# Side-chain replacements in a minibinder against bovine LY86

The target was LY86 from Bos: MKGFAAALLIWTLLSPRRAGGEAWPTHTACRNGNLQVLYQSCDPLQDFGFSVDQCARQLKPNINIRFGMVLREDIEQLFLDVALFSKGLSILNFSYPVCEVDLPKFSFCGRRKGEQIYYAGPINNPGFEIPEGDYQVLLELYNQDHATVACANATVLYS

The starting design was a 72-residue minibinder: SEAEKQLQLRLIDEYLQIQLAYYLKMVEEMFEEHEQSGQDDEEFLAELQEYKEEFQNFMRQALAHRQQIANQ

Modelled complex:
Amino acid sequence: MKGFAAALLIWTLLSPRRAGGEAWPTHTACRNGNLQVLYQSCDPLQDFGFSVDQCARQLKPNINIRFGMVLREDIEQLFLDVALFSKGLSILNFSYPVCEVDLPKFSFCGRRKGEQIYYAGPINNPGFEIPEGDYQVLLELYNQDHATVACANATVLYS
Amino acid sequence: SEAEKQLQLRLIDEYLQIQLAYYLKMVEEMFEEHEQSGQDDEEFLAELQEYKEEFQNFMRQALAHRQQIANQ
């Protein structure tokens, strides 16, 4: 047993294929009745926390969320790209400016590389609900220099 | 009035929700038609991309209009 565990650790540390590819665990952000939201970080360097407060059966515009991460980049500006997939193809893309230079919408806007950020509060969506269906969603946060701040693959099961 | 503005915003949101649901349904039908007909994959992908861009342009314009109403 001890020799096997040590060999596994050494193999993991020395394998080129493992240096860049171990997957983060899948997390549950919301589960209520017919709605389930799962996510996995696609940032090779870090995982992050995310959840939906008072997880309801509908994704309302004014849902409350929590998230936390360590910033790998300054965020003078921060943008969220969302891509919905069906059958392996992107069927809808949109971009949302989360942090703008002259309008700091969130307390974490303007924070610097190396800082830990945490947010708990509402998201102000456009005010319409996502229809029922099963969705694969890629979410990417990036800053003013197009550097990735966070990345998530999400599965939304909504029936 | 504020009440009238909030009613306008709700009506826009309901309209956009219907349009989104319709878009997603039409995309599902495009996938089904492609699978059943044996349509060329490059032709299908071009049609899907064109439809996606048209819908995204529509949504961008509608959301900009909604923001103008919200700012009144």

Two binder helices lay against the target's strand around L89 to N93 and its loop from P126 to P131. The first helix reached the loop through D13, Q17, L20 and L24, and the strand through Y23, V27 and F31. The second set L45, K52, F55 and Q56 along the strand, with M59 and L63 on the loop.

All structures and outcomes described here were computed, and none was measured.

## 1. F55I

F55I came out far behind the starting design in the prediction. The binder's F55, on the second helix, had rested against target L92, but with isoleucine no reliable complex emerged. A shorter, β-branched side chain probably could not replace the ring's broad surface.

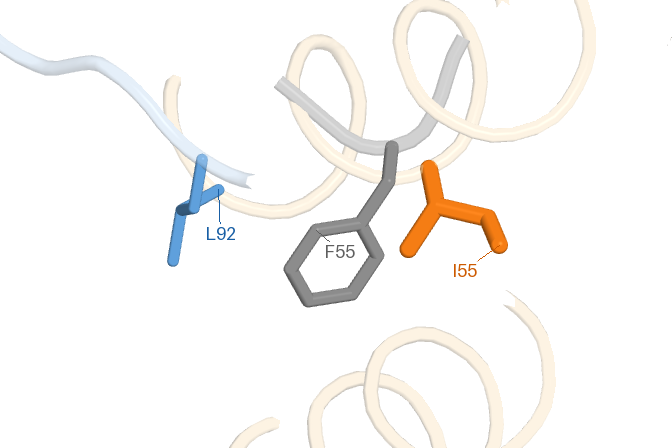
F55I beside target L92, overlaid on the earlier pose, with the old side chain gray, the new one orange and target residues blue. In every panel, a dashed line is a polar contact in that particular model; the discussion ignores those that don't recur across predictions.

## 2. F31Y

F31Y was a poorer predicted binder than the starting design. The phenylalanine had covered target S86, K87, L89 and I91. Tyrosine added a hydrogen bond to the S86 backbone but lost I91, suggesting that a polar group was a poor exchange for nonpolar contact here.

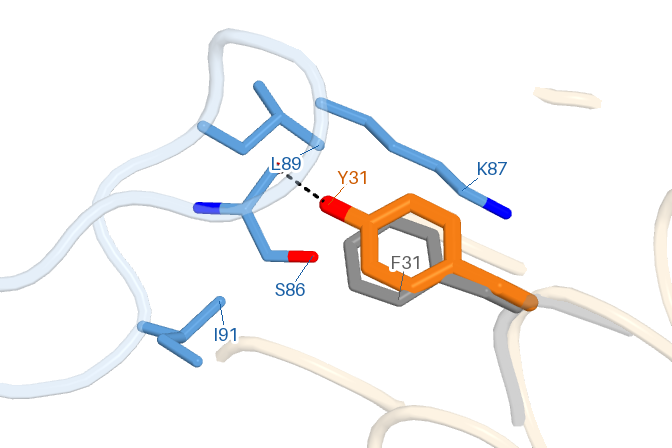
F31Y with target S86, K87, L89 and I91.

## 3. L24V

By the score, L24V was inferior to the starting design. Both side chains met target P131 from the first helix, and binder R66 gained contact with target P126. The contacts did not explain the decline, though valine's shorter reach and lower helix propensity may have contributed.

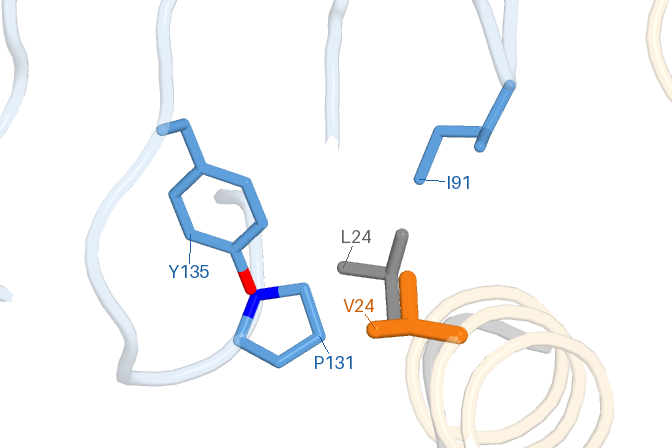
L24V with target I91, P131 and Y135.

## 4. K52L

K52L was a much poorer predicted binder than the starting design. The lysine had hydrogen-bonded to target S90, including its backbone, and to N93, while lying against I91 and L92. The leucine variant could not be placed with confidence, plausibly because this side chain offered the strand no hydrogen-bond donor.

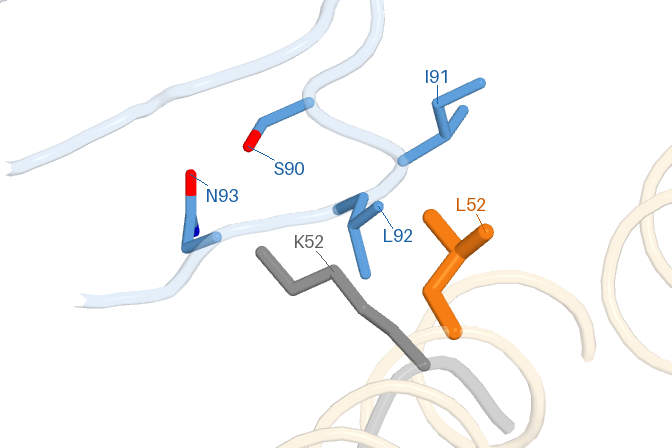
K52L with target S90, I91, L92 and N93.

## 5. Y23F

The prediction put Y23F behind the starting design. Removing the hydroxyl removed a hydrogen bond to the backbone of target I91, and the ring lay against L92 instead. Binder M59 gained target F94, while binder L24 lost P131. The hydroxyl seemed to help hold the first helix in register with the strand.

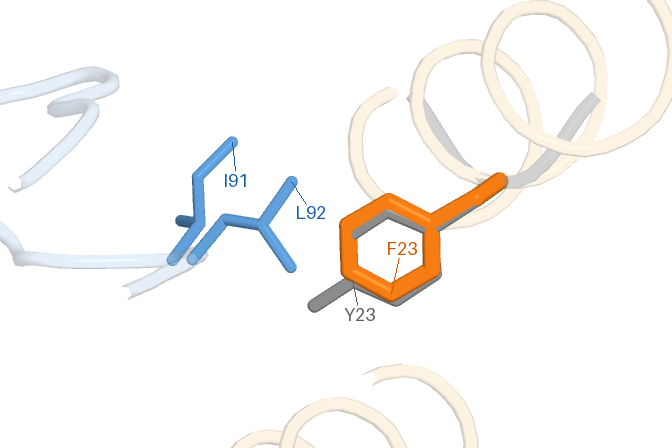
Y23F with target I91 and L92, the old binder overlaid on the new pose.

## 6. F31S

F31S proved inferior to the starting design by the score. Serine only grazed target L89, giving up the ring's contacts with S86, K87 and I91. Binder V27, L45 and K52 also lost packing against the strand, and new contacts from binder Q17, L20 and F44 apparently did not compensate. Like tyrosine, serine put a hydroxyl beside a partly nonpolar patch, which may have suited neither.

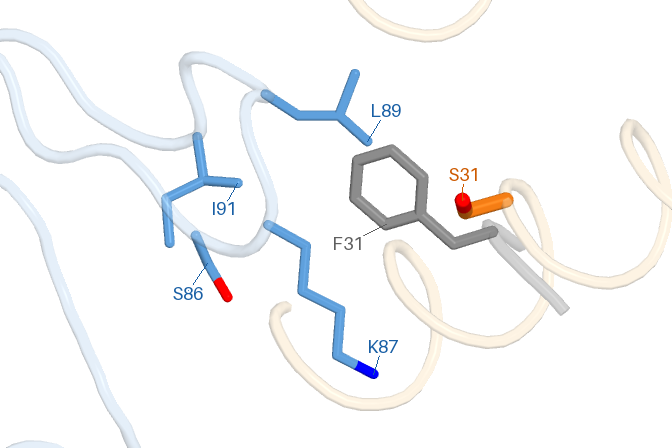
F31S with target S86, K87, L89 and I91.

## 7. L48W

L48W fell far behind the starting design in the prediction. The leucine, on the second helix, had only brushed target L89, and tryptophan left no dependable binding arrangement. The bulky indole may have crowded the strand or the binder's own helices; a light contact need not mean spare room.

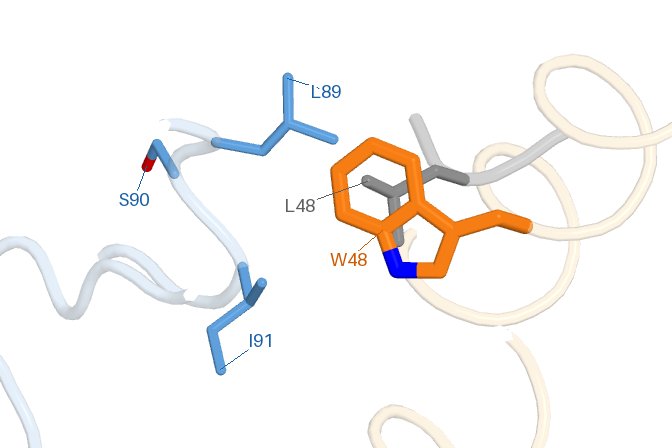
L48W with target L89, S90 and I91.

## 8. F55L

F55L was far inferior to the starting design by the score. Where phenylalanine had met target L92, leucine yielded no trustworthy complex. Since leucine favors helices, β-branching alone could not account for both results at this position. The ring's size or flat shape more likely mattered, either at the interface or within the binder.

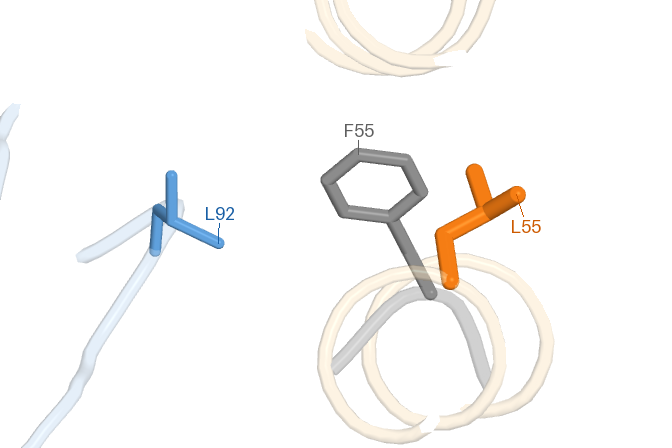
F55L beside target L92, overlaid on the earlier pose.

## 9. Q17I

Q17I made a much poorer predicted binder than the starting design. The glutamine had lain against target F128 and E129, whereas the isoleucine variant found no convincing placement. A flexible side chain with a polar tip may have fitted this mixed loop surface better than a stiff, nonpolar one.

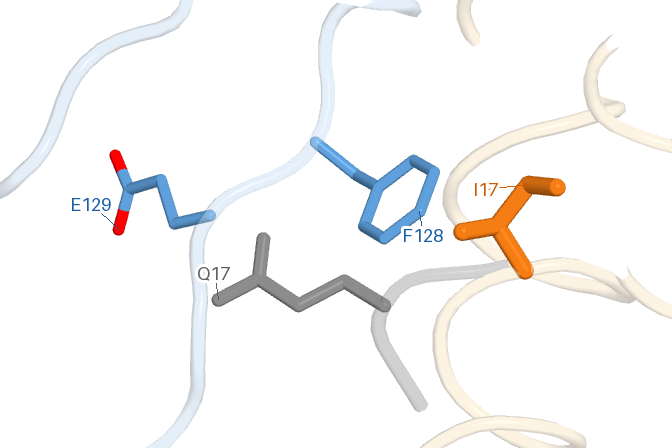
Q17I with target F128 and E129, overlaid on the earlier pose.

## 10. L20I

L20I came out ahead of the starting design in the prediction and became the best design so far. Leucine had touched target F128 and P131 on the loop; isoleucine met F94 on the strand, and the binder shifted. Binder D13 now packed against and hydrogen-bonded to target Y96, and formed a salt bridge with K105. Binder K52 gave up L92 and its hydrogen bond to N93.

The two side chains differ in branching rather than size, so the gain probably came from shape and the repositioning that accompanied it. All later variants carried L20I.

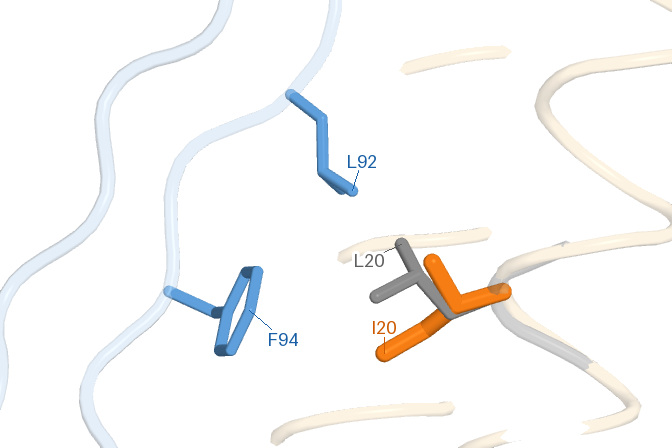
L20I with target L92 and F94, the old binder overlaid on the new pose.

## 11. D13N

Against the L20I design, D13N was far inferior by the score. The aspartate had engaged target Y96 and K105, while asparagine only skimmed P126 and G127. The binder moved, and its Q17, I20 and A21 lost target P126, F94 and F128, respectively. Asparagine is nearly the same size but neutral, which pointed to the negative charge as an anchor.

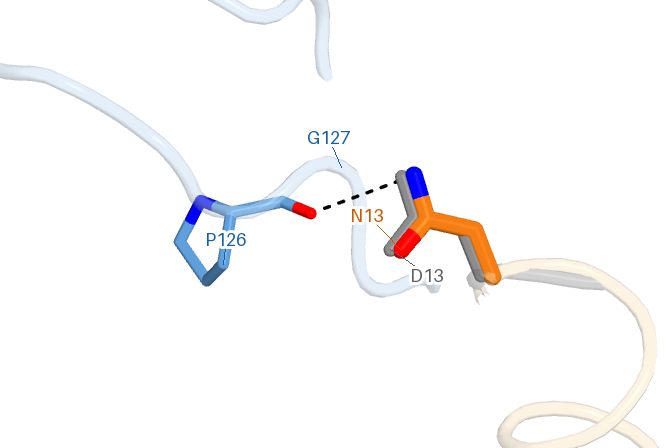
D13N with target P126 and G127, the old binder overlaid on the new pose.

## 12. F31I

F31I finished about level with the L20I design in the prediction and was not kept. The ring's contacts with target S86, K87, L89 and I91 disappeared, and isoleucine found no lasting partner in what was a different pose. The contacts did not explain the tie. The ring was apparently dispensable here, though the earlier polar replacements had been made without L20I.

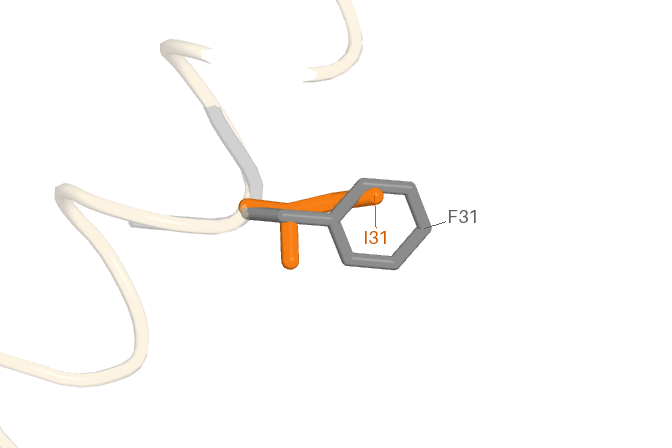
F31I, with the old binder overlaid on the new pose and no target residue close enough to be drawn.

## 13. K52R

K52R was about as good a predicted binder as the L20I design, which stayed in place. Arginine retained lysine's hydrogen bonding to target S90 and its contact with I91, and added a hydrogen bond to N93. Meanwhile, binder Q17 lost target P126 and binder F31 lost I91. Set beside the leucine result, this suggested that either long, basic donor could serve.

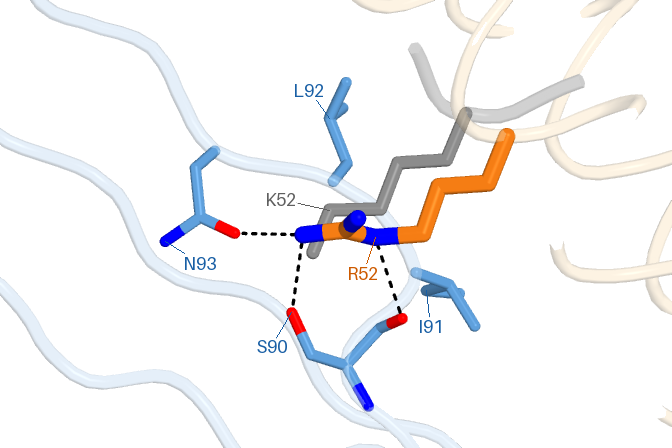
K52R with target S90, I91, L92 and N93.

## 14. D13I

The prediction placed D13I far behind the L20I design. Isoleucine could reproduce neither the hydrogen bond to target Y96 nor the salt bridge to K105, and no credible complex was obtained. As with asparagine, the missing carboxylate was the likely cause.

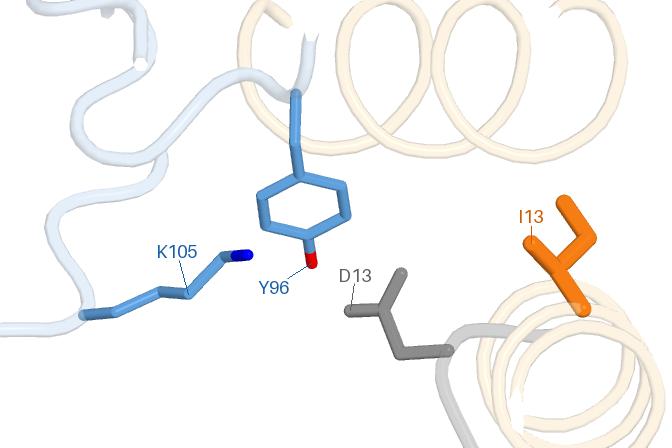
D13I with target Y96 and K105, overlaid on the earlier pose.

## 15. E28Q

E28Q was superior to the L20I design by the score and was carried forward in the best design so far. The glutamate, on the first helix, had made only glancing contact with target P131 and E132. Glutamine hydrogen-bonded to the E132 backbone. The amide supplied a donor that the carboxylate lacked, and may also have relieved repulsion from the target's glutamate.

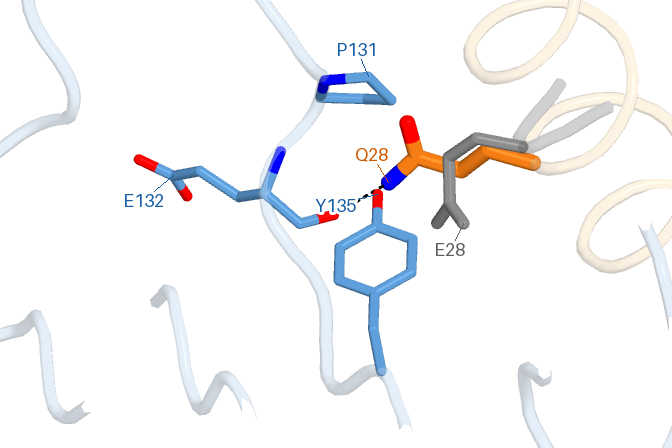
E28Q with target P131, E132 and Y135.

## 16. Q67H

Q67H left the prediction essentially unchanged from L20I+E28Q and was not retained. The glutamine, late in the second helix, had just reached target E100, and histidine made no persistent contact. This peripheral position seemed to contribute little.

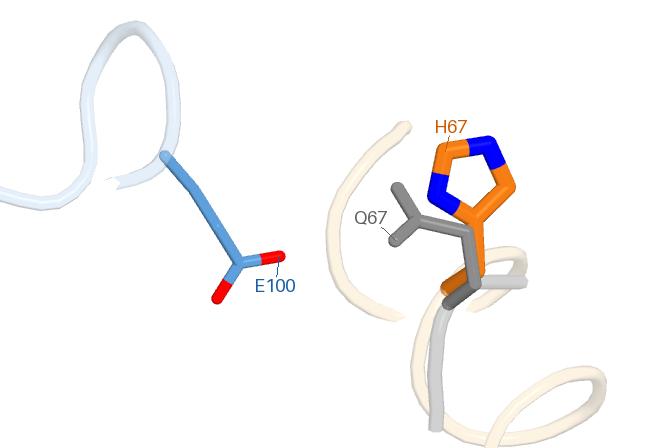
Q67H with target E100.

## 17. L63E

L63E was a poorer predicted binder than L20I+E28Q. The leucine had rested on target Y96, whereas glutamate merely brushed P97. Binder D13 lost its packing against Y96, and binder R66 lost both packing and a hydrogen bond there. A charged side chain probably disrupted the group of residues surrounding that aromatic ring.

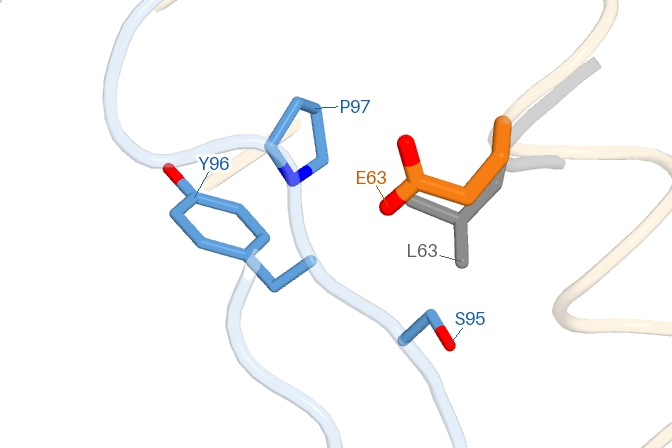
L63E with target S95, Y96 and P97.

## The final design and what the predictions favor

The overall best design, L20I+E28Q, had a confidently modelled interface and was a far better predicted binder than the start.

Its sequence was: SEAEKQLQLRLIDEYLQIQIAYYLKMVQEMFEEHEQSGQDDEEFLAELQEYKEEFQNFMRQALAHRQQIANQ

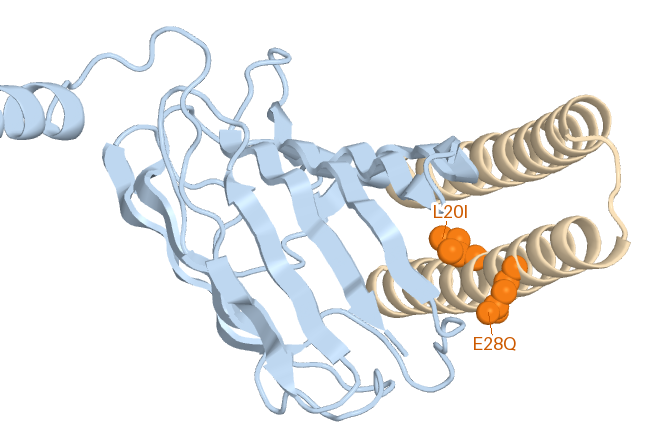
The final complex, with the target pale blue, the binder pale orange and side chains that differ from the start as orange spheres.

Along the target's strand, the predictions favored polar groups that reached the backbone: the hydroxyl of binder Y23 for I91, and lysine or arginine at binder position 52 for S90. Between and beyond these they favored well-fitted nonpolar side chains, with binder F55 on target L92, I20 on F94 and L63 on Y96. An aspartate at binder position 13 appeared central, linking target Y96 and K105. On the target's loop, they favored binder Q17 near F128, L24 against P131 and a neutral amide at position 28 beside E132.

They disfavored removing the charge at binder position 13, putting aliphatic residues at 17, 52 or 55, shortening L24, dropping the Y23 hydroxyl, placing tryptophan at 48 or adding an acid at 63. Position 31 tolerated isoleucine in a different pose, but neither hydroxyl-bearing replacement tried there was favored.